# Fitting a minibinder to a charged and greasy surface

How do you cover a hydrophobic patch when it is bordered by positive charges and polar groups that would rather stay in water? That is the problem posed by our site on a probable 2-phosphosulfolactate phosphatase from Actinomycetota. Every structure here, and every effect on binding, comes from a computer model rather than an experiment.

Here is the target: MRVHVAFTPAEAAEAPIGIVVDVLRATSTIAQALAGGYRRVLCCGEVDEARALRGEIGDGLLAGERLCVRIPGFDLGNSPSEFAEAAGETVILSTTNGTRALVTAASRCERVLAGSLLNLAAVVAAARESGEDVAVFCAGVKGEFAMDDAYVAGRIVELLDGEGTDAARAALRLARSFDSAEEGLRASQSARNLLNAGLEADIAWCARESSLDVVPRFVGMHGSAAEIAR

And here is our starting binder, 88 residues long: MKFSDELLKAVDKALEVHEKNDDVDLDEMFDFLLDVIYAEIEKKEEEGDEEEAQKLKDFYDYIDDVKDKDKEKDKDELKKAVEEFKKQ

This is the structural model for those sequences.
């Protein structure tokens, strides 16, 4: 089993199995929502697309953030704790970085999973089942390297225990340079942004390892939205 | 035009976050303001206040145009745009 890490969305990577990571907060939120009882998460790149989709399908809870906080008029923000108990069937999540990463991975992989620390053991177990090659896709921030995503990519590489590319070995060393998951996440600009927005609790929540036994899977497109389900 | 306290607070918060965090760009601030105006438009339409809803739509379009301009934007330009539109 070959294991690769794409640190930014600009990298052309492909594998039979892709694991998308946007750990602060999109893929953590997706994992929590499905574990909490939502049947699906529809990921949209833009807020107006999310609003239009809700109008089109006639239901769904709108979720998303700007400046780290809940978009005015939306039902939910992007703090994973908000999704711990389902209040409906469908979440319509506005996330630009997460949606781009999911769609990119779907065009390059036969199967796409969403990974976080919350579902770390579960997503690794699912990715190992076939013995096929795996690529980890870091969503990044505005197309740039993100320390938090790279940290989690390194943790996934460690547990997959396959034949790593140079990028996978670099991610592994990066993850091992931190003494804890929370330290790894807090080293990122994304964590600093959450702190400045008064959302420090989300960092600790997203740093919980293997507390969820869910494997979010890309199941197809709903218009321009990426549909993610168990 | 009479903006809700919530809209004015959201504008102030967006400006404050921008001042504190170099990674939050001006486009994100404009997008946040547009989202707040959109929510207020929906509220006025549900209340049947079509005149106020139209004023807010005009404000939405004005802010959207300012966001799309080619010149460099800053927090003072956003603040000025809000204050100038209030005078109408």
């Amino acid at each position: 089993m070959r294991v690769h890490v794409a640190f930014t969305p600009a990298e052309a990577a492909e594998a039979p199995i892709g694991i998308v990571v946007d750990v602060l907060r999109a893929t953590s939120t997706i994992a929590q929502a499905l574990a909490g009882g939502y049947r699906r998460v529809l990921c949209c790149g833009e807020v107006d697309e999310a609003r239009a989709l809700r109008g089109e399908i006639g239901d769904g809870l709108l979720a998303g953030e700007r400046l780290c906080v809940r978009i005015p008029g939306f039902d939910l923000g992007n703090s994973p704790s908000e999704f711990a108990e389902a209040a409906g069937e469908t979440v319509i999540l506005s996330t630009t970085n997460g949606t781009r990463a999911l769609v990119t991975a779907a065009s390059r992989c036969e199967r796409v999973l969403a990974g976080s620390l919350l579902n770390l053991a579960a997503v690794v177990a699912a990715a190992r089942e076939s013995g096929e090659d795996v690529a980890v896709f870091c969503a990044g921030v505005k197309g740039e390297f993100a320390m938090d995503d790279a940290y989690v990519a390194g943790r996934i590489v460690e547990l997959l225990d396959g034949e790593g590319t140079d990028a996978a070995r670099a991610a592994l060393r990066l993850a091992r340079s931190f003494d804890s998951a929370e330290e790894g996440l807090r080293a990122s600009q994304s964590a600093r942004n959450l702190l400045n927005a008064g959302l420090e609790a989300d960092i600790a929540w997203c740093a919980r390892e293997s507390s969820l036994d869910v494997v979010p899977r890309f199941v197809g497109m709903h218009g321009s939205a990426a549909e993610i389900a168990r | 035009m009479k903006f809700s306290d919530e809209l004015l607070k959201a504008v102030d918060k967006a400006l404050e976050v921008h001042e504190k965090n170099d990674d939050v760009d001006l486009d994100e601030m404009f997008d946040f303001l547009l989202d707040v105006i959109y929510a207020e438009i929906e509220k006025k339409e549900e209340e049947g206040d079509e005149e106020e809803a139209q004023k807010l739509k005009d404000f939405y379009d004005y802010i959207d145009d300012v966001k799309d301009k080619d010149k460099e934007k800053d927090k003072d330009e956003l603040k000025k745009a809000v204050e100038e539109f209030k005078k109408q």

A target loop displays the nonpolar L67, V69, I71 and P72. Around them lie the basic R51, R66 and K142, and a helical stretch carrying Q189, N193, N196 and A197. The binder meets this surface mainly with helix 2 and the loop leading into it.

All swaps are in the binder, and we compare each mutant with the reference, the best design so far.

## 1. D31R

We begin with D31R, which by the model is about as likely to bind as the starting design. In helix 2, D31 forms a salt bridge with target R66. Arginine still lies against R66, now charge against like charge, but it also pairs with target E46. The new bridge may offset the lost one. We keep D31.

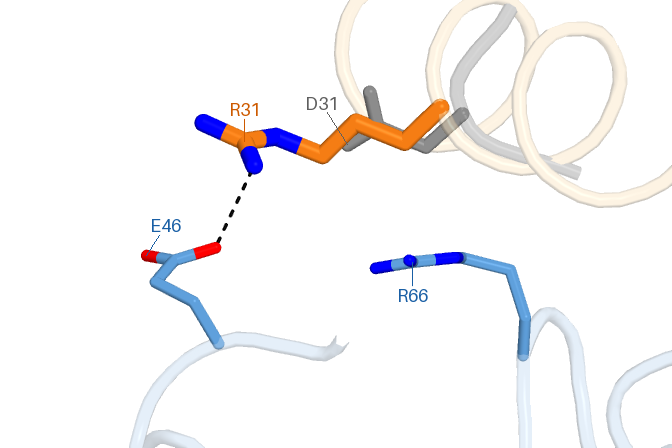
D31R beside target E46 and R66, with the old side chain gray, the new one orange and target residues blue. Dashes in these pictures mark polar contacts in a single prediction; the text goes by what most predictions agree on, which may be fewer bonds.

## 2. H18Y

With H18Y, the model finds binding more likely, and we have a new reference. Neither histidine nor tyrosine keeps up a target contact from this position in helix 1. Nearby, binder N21 moves its hydrogen bond from target N193 to N196. The effect may be indirect, but the contacts do not explain it.

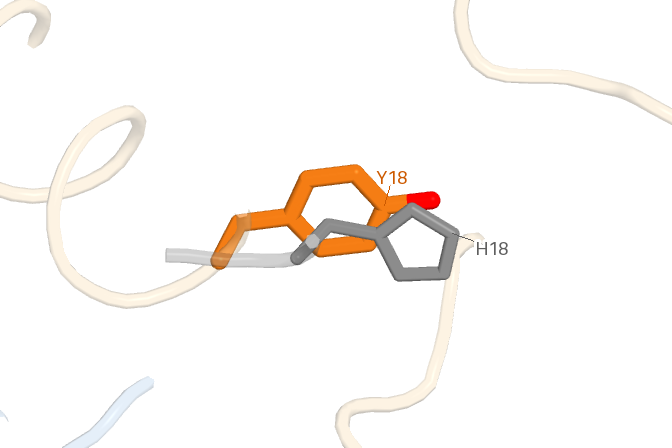
H18Y, with no target residue near enough to draw.

## 3. D70N+K73M

The pair D70N+K73M makes predicted binding less likely, so we drop it. Both are loop positions without lasting target contact, before or after. Yet binder L7 leaves target P72, and binder K13 loses its hold on target A197, including a hydrogen bond to the backbone. Perhaps the binder sits differently, though we cannot say which swap is responsible.

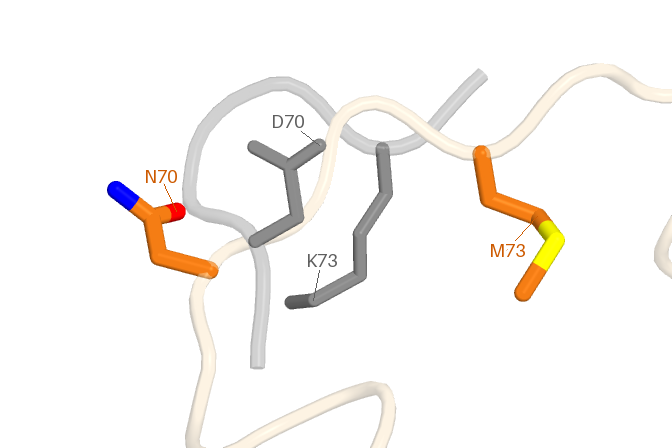
D70N+K73M, with the old binder laid onto the new pose and no target residue within drawing range.

## 4. K20H

K20H leaves the modelled chance of binding essentially unchanged. Histidine rests against target N196 from helix 1, as lysine does. Elsewhere, binder A14 and V17 gain contact with target L67 and N196 respectively, while binder K13 lets go of target A197. These changes may simply balance, and K20 stays.

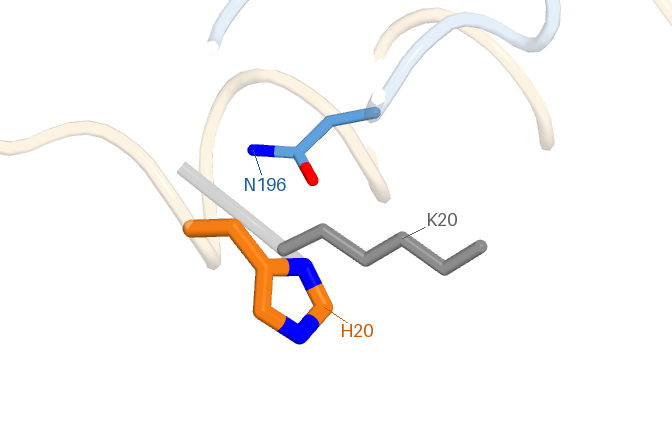
K20H next to target N196.

## 5. V17I+D25E

Next comes V17I+D25E, a mutant more likely to bind, by the model, and both swaps carry forward. In helix 1, valine touches target L67 and A197, whereas the larger isoleucine touches V69 and A197. In the loop, glutamate preserves the salt bridge to target K142, and binder N21 adds a hydrogen bond to target N193. Each swap extends a side chain without changing its character, which may improve the fit, but we cannot divide the credit.

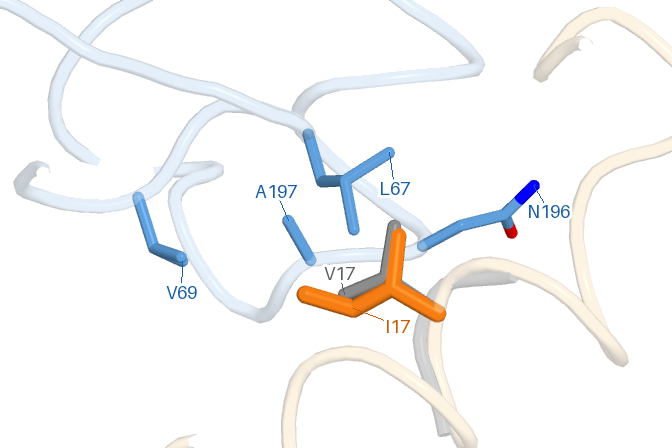
V17I among target L67, V69, N196 and A197.

## 6. E28W

The E28W mutant is computed to be less likely to bind. In helix 2, glutamate pairs with target K142. Tryptophan instead lies against target R66 and L67 and hydrogen-bonds to the R66 backbone, while binder F32 loses contact with that leucine. The added surface apparently fails to repay the lost charge and disturbed neighbours. We keep E28.

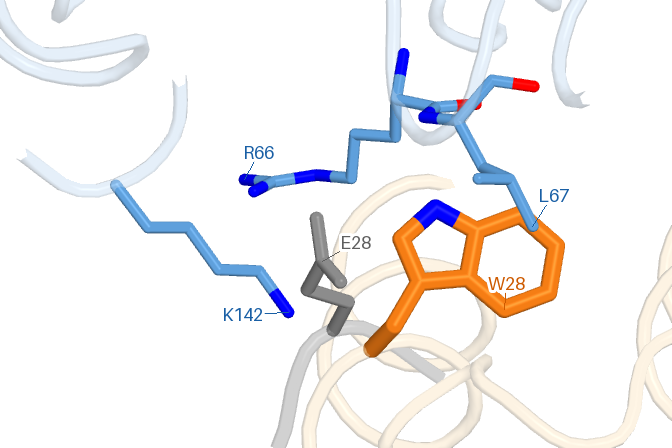
E28W with target R66, L67 and K142.

## 7. L7Q

L7Q raises the predicted likelihood of binding and joins the reference. The leucine, in helix 1, only grazes target P72, and glutamine has no persistent partner on the target. The gains come farther along: binder I17 reaches target L67, and binder K20 and N21 engage target N196. A plausible reading is that helix 1 settles into a better position.

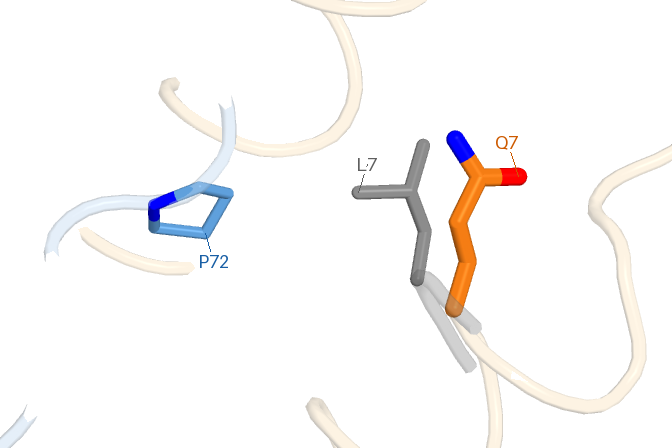
L7Q near target P72.

## 8. E25W+Y38K

Combine E25W+Y38K, and the model makes binding far less likely. E25, only brushing target K142 in this reference, becomes a bulky ring against target L67 and N193. In helix 2, Y38 gives up its contact with target R51, and the lysine pairs with target D48. Binder D23 also loses its backbone hydrogen bond to target K142. A crowded loop or the missing tyrosine could be responsible, and neither swap is kept.

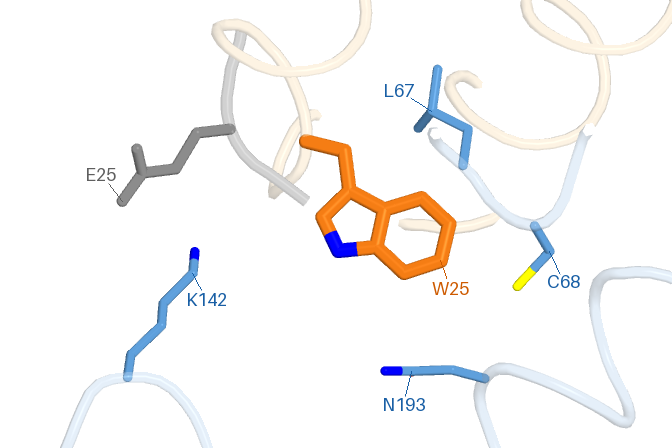
E25W with target L67, C68, K142 and N193.

## 9. A39V

By the model, A39V is less likely to bind than the reference. Alanine, in helix 2, sits just within reach of target P72 and G73, whereas valine leans on target R51. Farther off, binder I17 and K20 lose target L67 and N196 respectively. The branched side chain may nudge the whole binder out of place, so alanine stays.

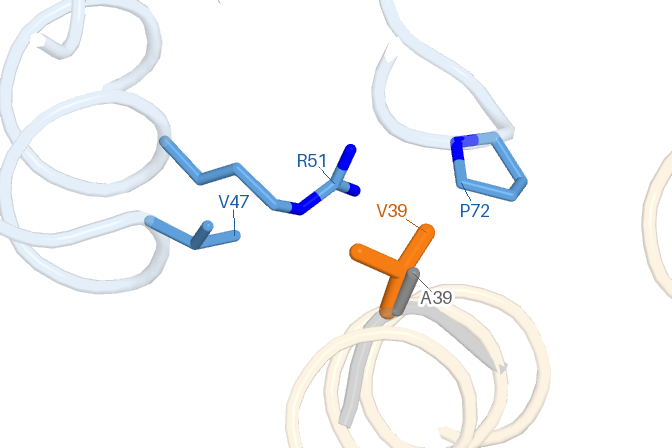
A39V with target V47, R51 and P72, the old binder laid onto the new pose.

## 10. K2L+E28D

For K2L+E28D, the computed chance of binding falls sharply. Position 2 makes no regular target contact in either form. In the current reference, E28 lies along target R66 and L67 and hydrogen-bonds to the L67 backbone. Aspartate trades all this for a salt bridge to target K142, and binder D35 loses its bridge to target R51. Glutamate's length probably matters, although K2L may contribute. We discard both swaps.

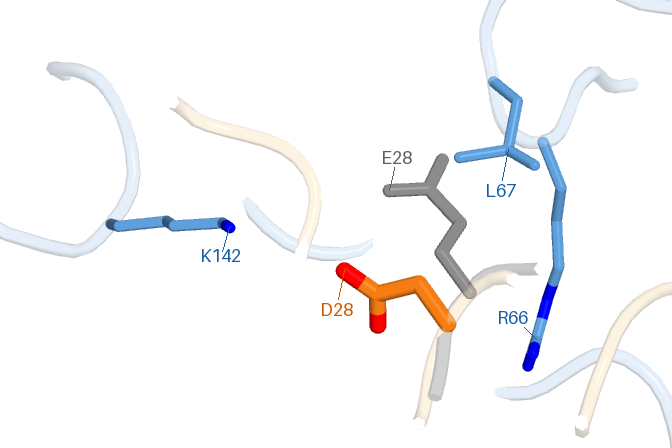
E28D with target R66, L67 and K142.

## 11. I17L+K20Q

Back in helix 1, I17L+K20Q is much less likely to bind, according to the model. Leucine keeps target A197 but exchanges target L67 for N196. Glutamine fails to hold the lysine's contact with N196, and binder N21 loses its hydrogen bond to that same target residue. This edge of the interface seems to loosen, through either swap or both, and the reference stands.

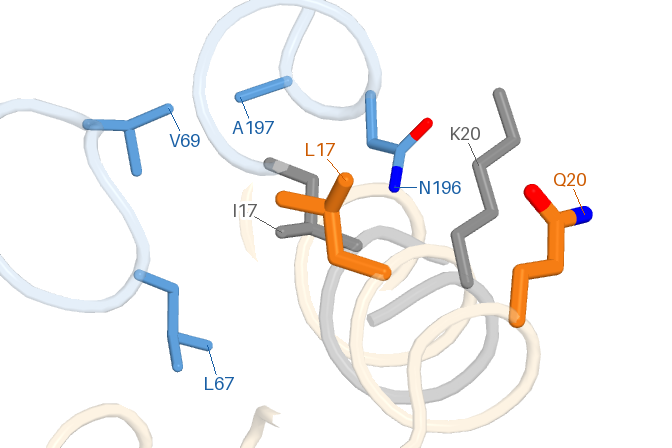
I17L+K20Q with target L67, V69, N196 and A197.

## 12. D31S

D31S makes no appreciable difference to how likely the model finds binding. Serine still touches target R66 but cannot form the salt bridge. Since reversing the charge is also tolerated, that bridge looks dispensable. With nothing gained, D31 remains.

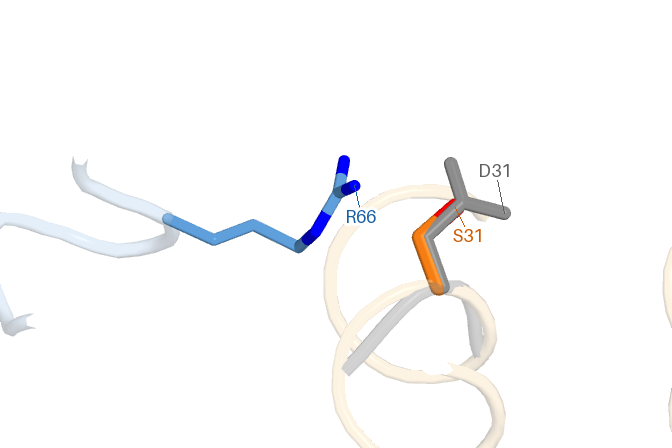
D31S beside target R66.

## 13. I17W+D35V

With I17W+D35V, predicted binding becomes far less likely. The model cannot place this mutant reliably, so we can read only the old contacts. I17 fits against target L67 and A197. D35, in helix 2, bridges target R51 and R66 while touching I71 and P72. Excess bulk at 17 or removal of the acid between the arginines could each be costly. Neither swap goes forward.

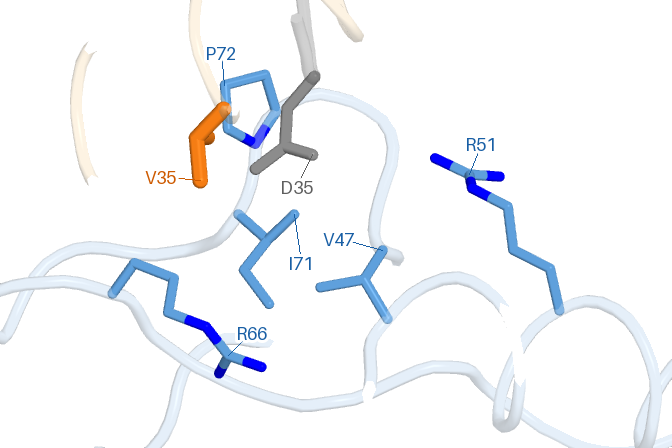
D35V with target V47, R51, R66, I71 and P72.

## 14. V36A+K75E

The model judges V36A+K75E more likely to bind, making it our reference. In helix 2, alanine keeps valine's contact with target P72, while position 75, in helix 4, has no stable target contact either way. Binder E28 regains its bridge to target K142, and binder K13 meets target V69. A smaller side chain may seat the helix better, or added negative charge may suit this basic site; the pair cannot tell us which.

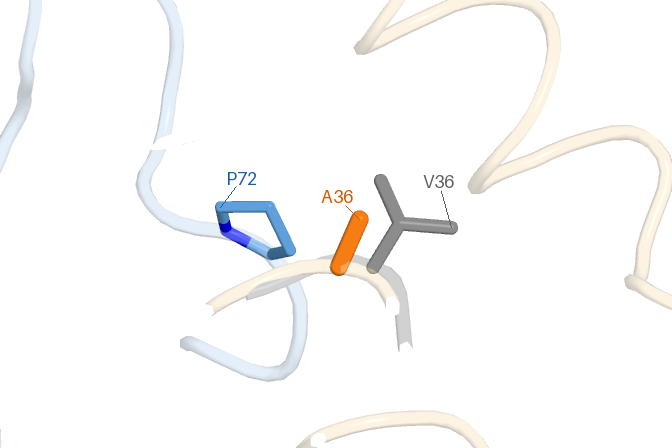
V36A beside target P72.

## 15. M1G+V24A

Binding is more likely with M1G+V24A, the model predicts, and we keep both swaps. Position 1 has no settled target contact before or after. In the loop, valine rests on target L67, which alanine merely skims. Binder Y18 now reaches that leucine as binder F32 leaves it, and binder K20 and N21 recover contact with target N196 and N193 respectively. Trimming position 24 may allow this repacking, though its effect is not isolated.

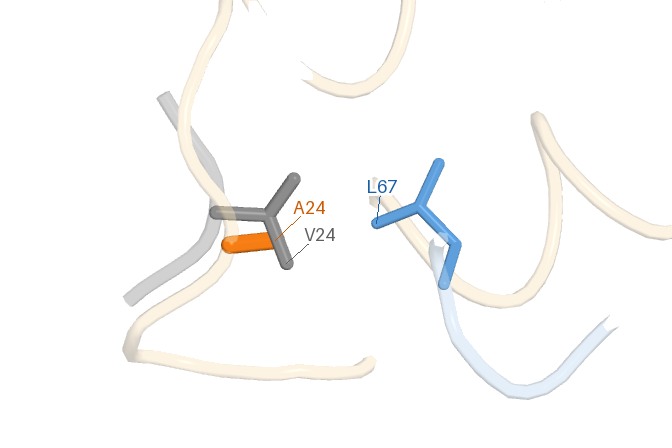
V24A near target L67.

## 16. A39W

A39W gives a mutant far less likely to bind, by the model. Alanine touches target P72, and tryptophan spreads over both P72 and G73. Meanwhile binder I17, Y18 and K20 lose target A197, L67 and N196 respectively. As with valine, bulk here seems to disturb helix 1, so we retain A39.

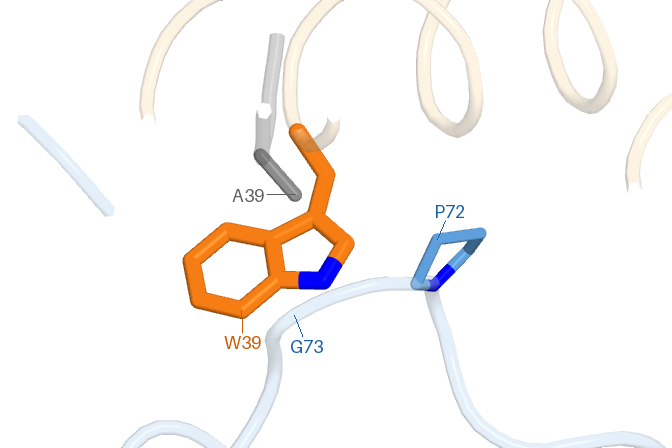
A39W with target P72 and G73.

## What this target wants from a binder

The best design overall is mutant 15, carrying M1G+L7Q+V17I+H18Y+V24A+D25E+V36A+K75E. By the model it is far more likely to bind than the starting design, and its interface is predicted with confidence.

Here is its sequence: GKFSDEQLKAVDKALEIYEKNDDAELDEMFDFLLDAIYAEIEKKEEEGDEEEAQKLKDFYDYIDDVKDKDKEKDEDELKKAVEEFKKQ

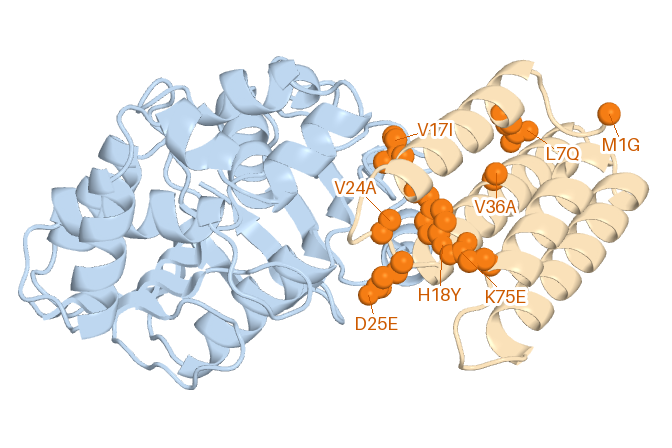
The whole final complex, with the target pale blue, the binder pale orange and side chains that differ from the start as orange spheres.

The predictions favor a nonpolar centre. Binder I17, Y18 and M29 gather around target L67, while the aromatic F32 covers target R66, V69 and P72. Small side chains suit the surface facing that proline, with alanine at binder positions 36 and 39.

Around this centre they favor acids and polar groups. Binder D35 sits between target R51 and R66, with binder Y38 against the first of those arginines. Glutamates at 25 and 28 face target K142, and binder K20, N21 and D23 hold the polar edge formed by target Q189, N193 and N196. Position 31 is permissive, accepting acid, base or serine.

The clearest things to avoid are bulk at 39 and tryptophan at 28. With less certainty, because the swaps come in pairs, the predictions also discourage shortening E28, removing the acid at 35, putting tryptophan at 25 or lysine at 38, and replacing I17 with leucine or tryptophan. Above all, they favor side chains that let the whole interface sit together, since a new local contact often comes with losses elsewhere.